# Side-chain swaps in a minibinder against a Legionella helix-turn-helix protein

The target was a helix-turn-helix protein from Legionella, possibly a single domain of it. Its site was mostly helical, running from an aromatic patch near the N-terminus, through a stretch of aliphatic and acidic side chains, to a basic end.

Target sequence: MNDYIGSSFDEFLEEENLWVEMEVLAIKRPLIKQIAEYLKENKLSKTDFAKQMKINVSQLNRFLDSKNANLNLKNLVALAKALGKQVEVNFVD

Starting binder, 70 residues in three helices: SSLAEIEARLERLIRDGAERLSREGETAREASEILREILREAGEILSSVDDPSDAASLRQRVVERLMELL

Modelled complex:
Amino acid sequence: MNDYIGSSFDEFLEEENLWVEMEVLAIKRPLIKQIAEYLKENKLSKTDFAKQMKINVSQLNRFLDSKNANLNLKNLVALAKALGKQVEVNFVD
Amino acid sequence: SSLAEIEARLERLIRDGAERLSREGETAREASEILREILREAGEILSSVDDPSDAASLRQRVVERLMELL
Repeated sequence: MNDYIGSSFDEFLEEENLWVEMEVLAIKRPLIKQIAEYLKENKLSKTDFAKQMKINVSQLNRFLDSKNANLNLKNLVALAKALGKQVEVNFVD
Repeated sequence: SSLAEIEARLERLIRDGAERLSREGETAREASEILREILREAGEILSSVDDPSDAASLRQRVVERLMELL
């Protein structure tokens, strides 16, 4: 972040909070892919999968929406559990 | 560089970046790193735009295009 704040594009991204939104969307991209592959392999509808997660299908659709930068950690962990996987999160350099 | 050449460079960067995300962005870390590289390179190209109005317009279009392809 330090070296990057010096350009007008950097300032635009920070001022509009766009950097955070785009990074969240980039992070979601592989997660959405993993969910899509799981549904395909197990022949599950989104409705069936939402039931396994114990959320309504609207919450699942918002997560699967590649344009939605909202990411709820509780839902992420629930998604991982439904996939038989774990979530690993660290702050890194 | 003409404005048209700058626009073409930005479009190629964004398109190539989206393809790279699909091929190499298998983890959240990899996808984040690729996005950061795209944004850094876009900033470099945009810094060559002389007219402030053109620069402002292109910044907005770059973000809109990236959001479409993410």

All structures and outcomes were computed, and no statement about binding has been checked by experiment. Each round applied several swaps to the baseline, the best design up to that point, so no effect could be assigned to one swap alone. Swaps always refer to the binder.

## Helix 2 and the loop before it

Round 1 combined p.Glu26Ile + p.Ala28Arg + p.Leu35Phe. Binder Glu26 had grazed target Pro30 and Gln34, Ala28 had rested on target Ile27, and Leu35 had covered target Met22, Glu23 and Ala26. The variant underperformed badly in silico. No reliable pose emerged, so crowding by the larger side chains remained only a guess.

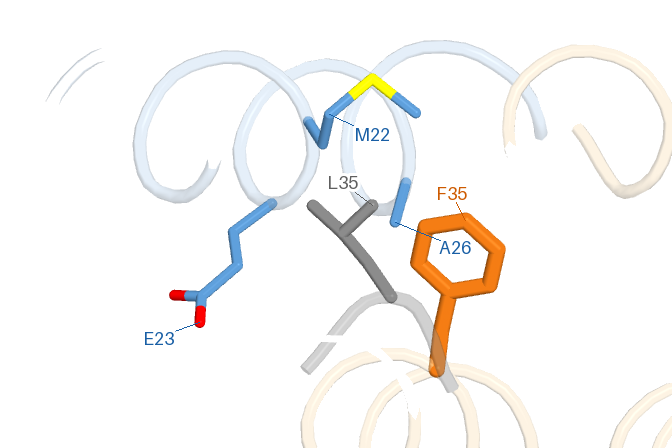
The swap p.Leu35Phe beside target Met22, Glu23 and Ala26, with the old side chain gray, the new one orange and target residues blue. Throughout, dashed lines are the polar contacts of just the one model drawn; the description keeps to bonds found in a majority of the models.

Round 2 made p.Thr27Ile + p.Gly43Phe, at positions that had brushed target Pro30 and Phe9, respectively. A much weaker binder was predicted. Binder Phe43 lay against target Ser8, Phe9 and Phe12, but Ile27 found no lasting partner, and Ser22 lost its hydrogen bond to target Arg29. A ring in place of glycine may have disturbed the seating of helix 2.

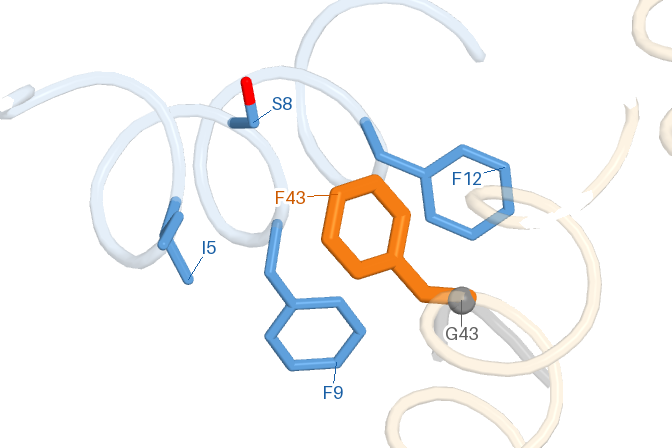
The swap p.Gly43Phe near target Ser8, Phe9 and Phe12, with the old binder overlaid on the new pose.

## The two ends of the site

Round 3 tested p.Ser22Glu + p.Thr27Leu + p.Leu70Trp. Binder Ser22 and the Leu70 backbone had hydrogen-bonded to target Arg29, the Leu70 side chain had met target Leu25, and Thr27 had skimmed target Pro30. This design underperformed the baseline in silico. Binder Glu22 formed salt bridges with target Arg29 and Lys33, and Leu27 stayed peripheral. Trp70 covered target Leu25 and Ala26 but lost the backbone bond, perhaps because the indole displaced the binder's terminus.

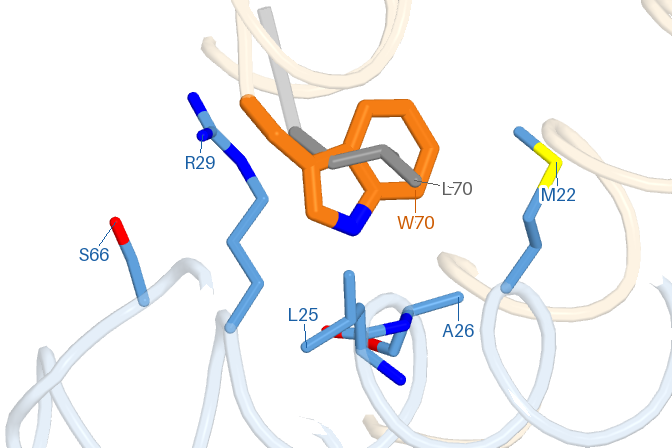
The swap p.Leu70Trp with target Met22, Leu25, Ala26 and Arg29.

In round 4, p.Ala31Arg + p.Gly43Leu replaced an alanine seated on target Ala26 and Pro30 and the glycine beside target Phe9. Predicted binding fell sharply. The binder adopted a different pose, with Arg31 lacking a steady contact and Leu43 against target Glu15. The original arrangement probably lacked room for one or both side chains.

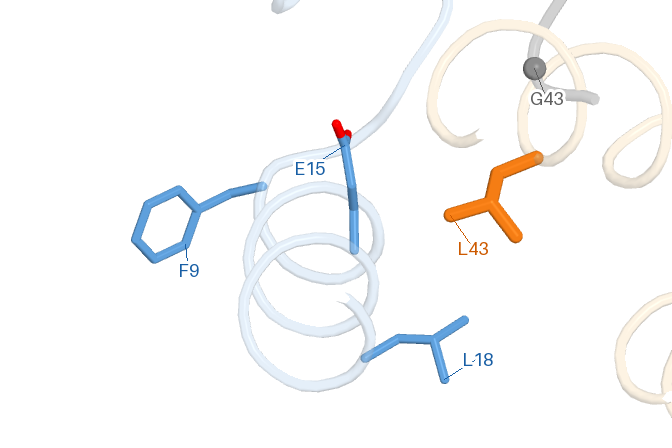
The swap p.Gly43Leu with target Phe9, Glu15 and Leu18.

Round 5 introduced p.Gly25Ser + p.Leu66Phe + p.Leu70Asp. Binder Gly25 had lain at the edge of target Pro30, Leu66 on target Met22, and Leu70 against target Leu25 and Arg29. The result was expected to be a far weaker binder. Ser25 made no stable contact, Phe66 reached target Met22, Ala26 and Arg29, and Asp70 paired with target Lys33. That pairing apparently did not offset the loss of the leucine's packing and of the salt bridge from binder Arg36 to target Glu23.

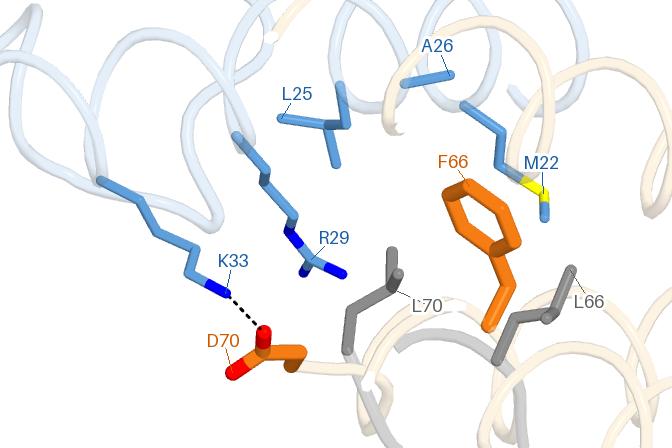
The swaps p.Leu66Phe + p.Leu70Asp near target Met22, Leu25, Arg29 and Lys33, with the old binder overlaid on the new pose.

## The hydrophobic face and its margins

Round 6 comprised p.Ala28Glu + p.Leu39Ala + p.Gln60Glu. Binder Ala28 had touched target Ile27, Leu39 had spanned target Phe9, Leu13, Trp19 and Met22, and Gln60 had just reached target Phe12. In silico, the variant underperformed by a wide margin. Ala39 retained only target Phe9 and Trp19, Glu60 had no steady partner, and Glu28 sat close to target Glu23. Thinner packing and repulsion between the carboxylates were both plausible causes.

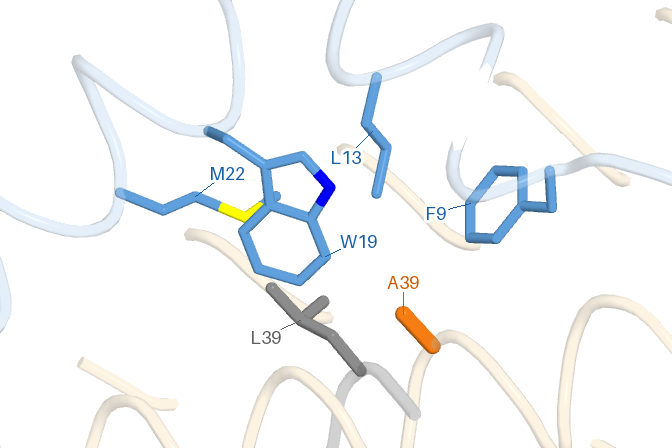
The swap p.Leu39Ala among target Phe9, Leu13, Trp19 and Met22.

Round 7 applied p.Ala28Met + p.Glu68Ala + p.Leu69Gly. The old residues had, respectively, contacted target Ile27, grazed target Lys67 and made a backbone hydrogen bond to target Arg29. Modelling pointed to a weaker binder. Met28 added target Leu31 and the other two contacts persisted, so the contacts did not explain the decline. Glycine may have loosened the end of helix 3.

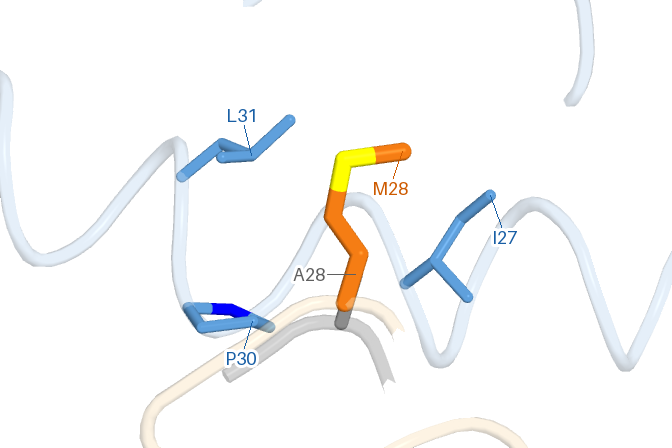
The swap p.Ala28Met beside target Ile27, Pro30 and Leu31.

Round 8 paired p.Ala31Ser + p.Arg59Lys. Binder Ala31 had sat against target Ala26 and Pro30, and Arg59 along target Phe9 and Phe12. The pair outperformed the baseline in silico and was carried forward. Ser31 stayed on target Pro30 and hydrogen-bonded to the backbone of target Ala26, while Lys59 preserved both aromatic contacts. Target Arg29 lost its bonds to binder Ser22 and Leu69 but gained one to the binder's Leu21 backbone. Serine may have helped by adding a polar contact with little extra bulk.

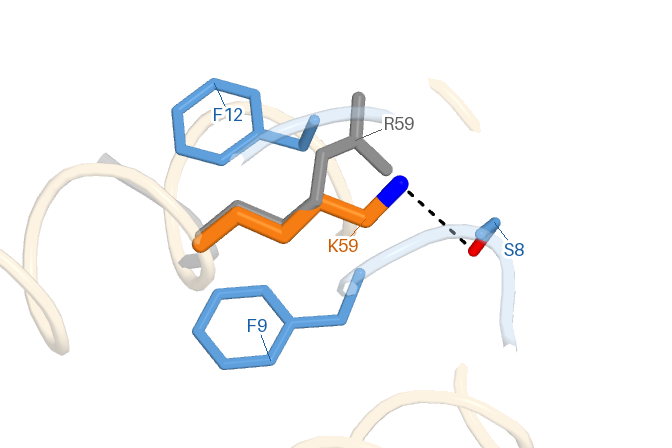
The swap p.Arg59Lys beside target Ser8, Phe9 and Phe12.

## Helix 1 and the central contacts

Round 9 brought p.Leu21Ile + p.Ser22Thr + p.Leu35Ile. The binder's Leu21 backbone had bonded to target Arg29, Ser22 had lightly touched target Arg29 and Lys33, and Leu35 had lain on target Met22 and Ala26. The design was expected to bind much more weakly. Ile21 met target Ala26 and Arg29, Thr22 hydrogen-bonded to that arginine, and Ile35 added target Glu23, although binder Leu70 left target Ala26. These contacts offered little explanation, but three beta-branched residues could have strained the helices.

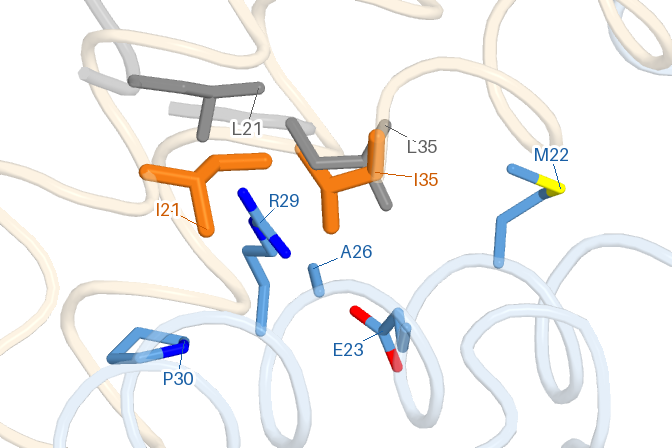
The swaps p.Leu21Ile + p.Leu35Ile with target Met22, Glu23, Ala26 and Arg29.

In round 10, p.Ser22Asp + p.Leu39Ile changed the serine near target Arg29 and Lys33 and the leucine on target Phe9, Leu13 and Met22. A stronger binder was predicted, and both swaps entered the baseline. Asp22 formed a salt bridge with target Arg29, Ile39 contacted target Phe9, Leu13 and Trp19, and binder Leu69 regained its backbone bond to the arginine. A short acid likely suited this basic end, while isoleucine conserved hydrophobic volume.

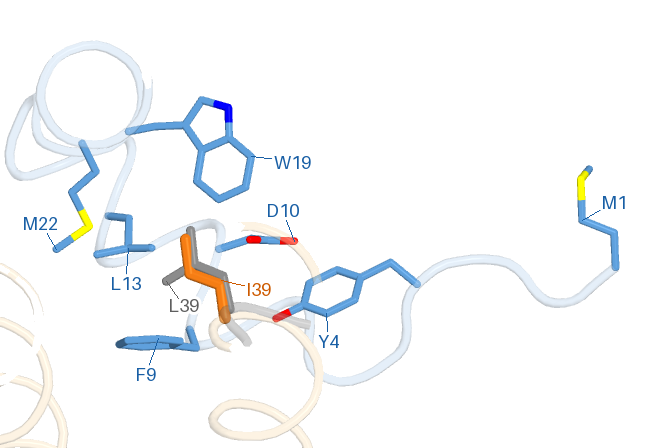
The swap p.Leu39Ile among target Phe9, Leu13, Trp19 and Met22.

Round 11 examined p.Ser32Thr + p.Val63Ala + p.Leu69Ile. Binder Ser32 had hydrogen-bonded to target Glu23, Val63 had nestled among target Phe9, Phe12, Leu18 and Met22, and the Leu69 backbone had held target Arg29. The variant outperformed in silico and became the baseline. Thr32 traded the hydrogen bond for packing against target Glu23 and Ala26, Ala63 made only glancing contacts, and the backbones of binder Ile69 and Leu70 both engaged target Arg29. The smaller residue at 63 may have let helix 3 settle, or its cost may have been outweighed by the other swaps.

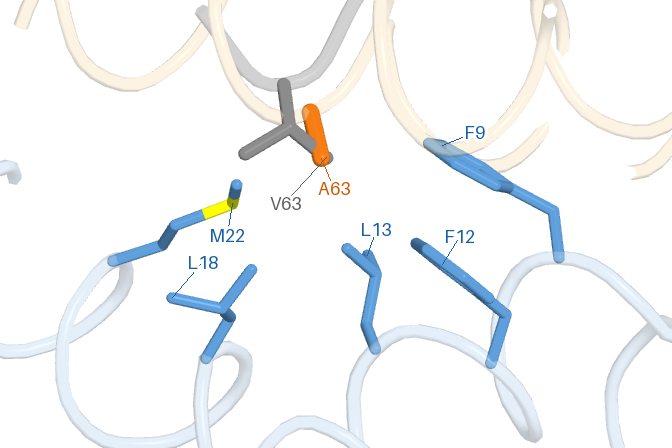
The swap p.Val63Ala facing target Phe9, Phe12, Leu18 and Met22.

## Around the target's basic end

Round 12 placed p.Leu21Trp + p.Ala28Trp where the old side chains had leaned on target Arg29 and Ile27, respectively. It underperformed in silico. Both contacts survived, and Trp28 also reached target Leu31 and Leu76. The contacts gave no clear cause, though the rings may have been awkward to accommodate.

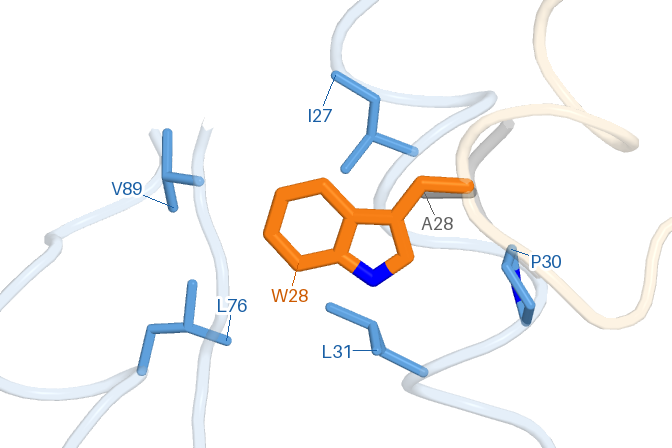
The swap p.Ala28Trp with target Ile27, Leu31 and Leu76.

Round 13 made p.Gly25Asp + p.Thr32Asn + p.Leu66Ala. Binder Gly25 had skirted target Pro30, Thr32 had pressed on target Glu23 and Ala26, and Leu66 had bridged target Phe9 and Met22. Much weaker binding was predicted. Asp25 formed salt bridges with target Arg29 and Lys33, but Asn32 and Ala66 scarcely reached the target. Charge pairs at the rim seemed a poor substitute for central packing.

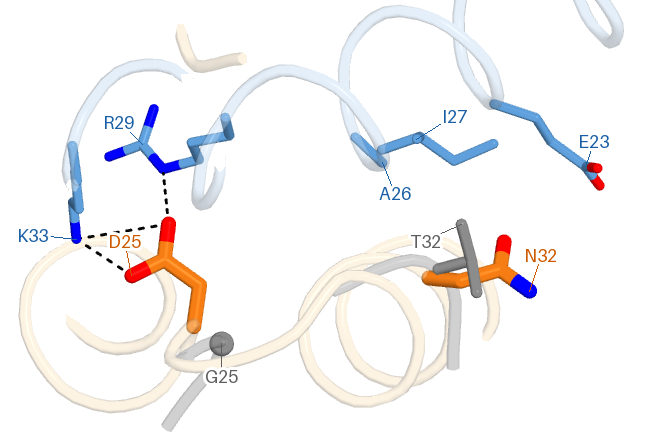
The swaps p.Gly25Asp + p.Thr32Asn with target Glu23, Ala26, Arg29 and Lys33.

In round 14, p.Gly25Met + p.Ile69Asp altered the glycine near target Pro30 and the isoleucine whose backbone had bonded to target Arg29. The design underperformed heavily in silico. Met25 spread over target Arg29, Pro30 and Lys33, while Asp69 lost the bond and binder Leu70 came off target Met22, Leu25 and Ala26. Disruption of the binder's C-terminal contacts was a likely contributor.

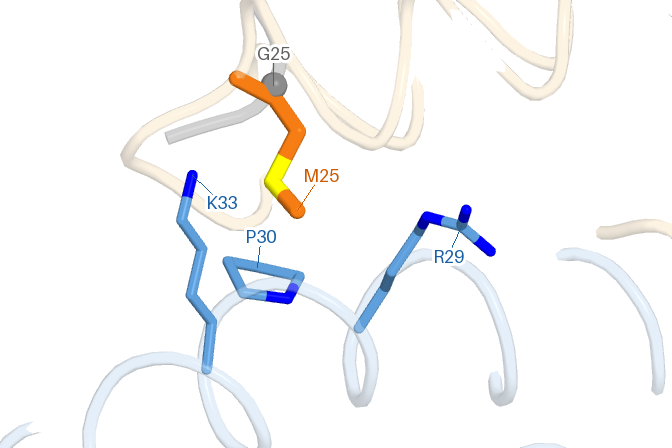
The swap p.Gly25Met beside target Arg29, Pro30 and Lys33.

## From the aromatic patch to the binder's C-terminus

Round 15 tested p.Glu26His + p.Ile39Trp. Binder Glu26 had bordered target Pro30 and Gln34, and Ile39 had rested on target Phe9 and Leu13. This was expected to be a much weaker binder. His26 remained marginal, whereas Trp39 bonded to the backbone of target Ser7 and met target Ser8, Phe9 and Phe12. The pose shifted and binder Ser31 lost its hold on target Ala26 and Pro30, suggesting that tryptophan was too large.

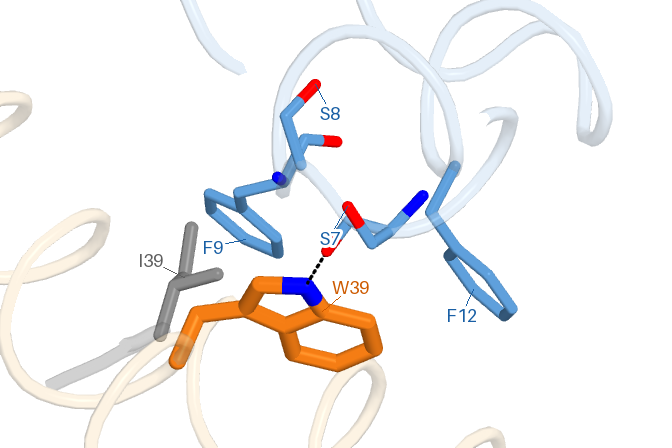
The swap p.Ile39Trp near target Ser7, Ser8, Phe9 and Phe12, with the old binder overlaid on the new pose.

Round 16 combined p.Leu21Glu + p.Thr27Met. The leucine had lain along target Arg29, and the threonine had brushed target Pro30. The variant fell far below the baseline in silico. Glu21 formed salt bridges with target Arg29 and Lys33, and Met27 had no consistent partner. The binder shifted, breaking its Ser31 bond to target Ala26 and its Thr32 contact with target Glu23. The new charge pairs may have pulled it out of register.

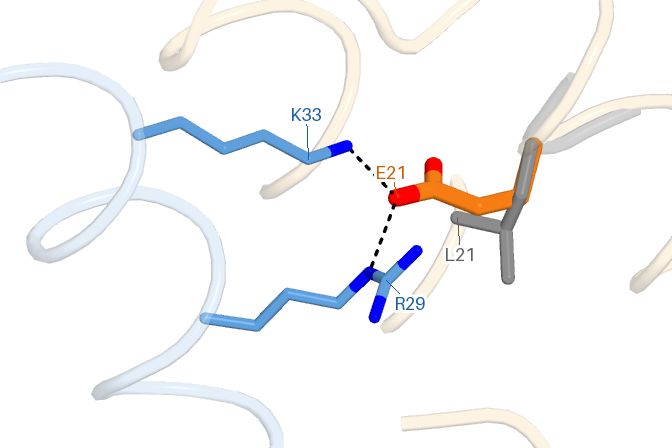
The swap p.Leu21Glu near target Arg29 and Lys33, with the old binder overlaid on the new pose.

Round 17 introduced p.Leu66Phe + p.Leu70Phe. Binder Leu66 had contacted target Phe9 and Met22, and Leu70 had covered target Met22, Leu25 and Ala26. The prediction was for a far weaker binder. Phe66 kept the same partners, but Phe70 retained only its backbone bond to target Arg29, and binder Ser31 lost its bond to target Ala26. Rigid rings probably fitted this surface less closely than leucines.

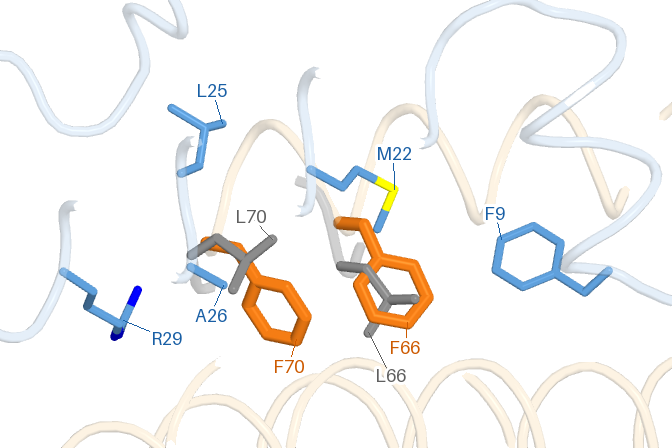
The swaps p.Leu66Phe + p.Leu70Phe with target Phe9, Met22, Leu25, Ala26 and Arg29.

## The whole interface

The best design came from round 11 and carried p.Ser22Asp + p.Ala31Ser + p.Ser32Thr + p.Leu39Ile + p.Arg59Lys + p.Val63Ala + p.Leu69Ile. It far outperformed the starting binder in silico, and its interface was predicted with confidence.

Final sequence: SSLAEIEARLERLIRDGAERLDREGETARESTEILREIIREAGEILSSVDDPSDAASLKQRVAERLMEIL

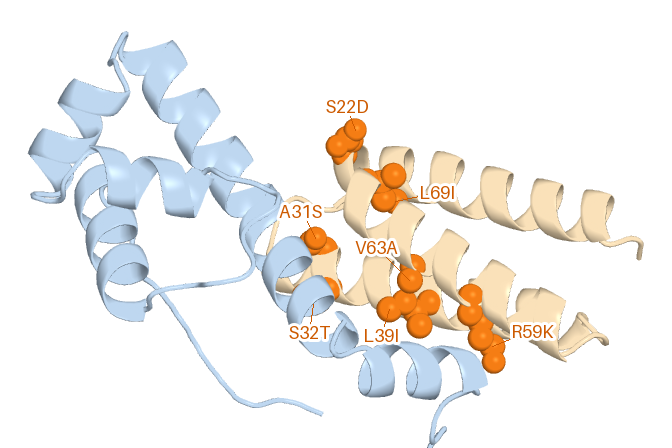
The final complex, with the target pale blue, the binder pale orange and side chains that differ from the start as orange spheres.

The predictions favored medium-sized hydrophobic side chains at the center: binder Leu35, Ile39, Leu66, Met67 and Leu70 over target Phe9, Leu13, Met22, Leu25 and Ala26. Binder Ala42, Leu46, Lys59 and Val62 further enclosed target Phe9. Where the chains ran close, the preferred binder residues were small, as at Gly25, Ala28, Ser31, Thr32 and Gly43.

The favored polar contacts were salt bridges from binder Asp22 to target Arg29 and from binder Arg36 to target Glu23, a hydrogen bond from binder Ser31 to the target's Ala26 backbone, and backbone bonds from binder Ile69 and Leu70 to target Arg29.

Although no swap was tested alone, the predictions disfavored designs with aromatic rings at binder positions 21, 35, 39, 66 or 70, larger residues at 25, 28 or 43, arginine at 31, alanine at 39 or 66, or acids at 21, 69 or 70. Overall, they favored modest changes that preserved the pose over added bulk or salt bridges gained at the expense of central packing.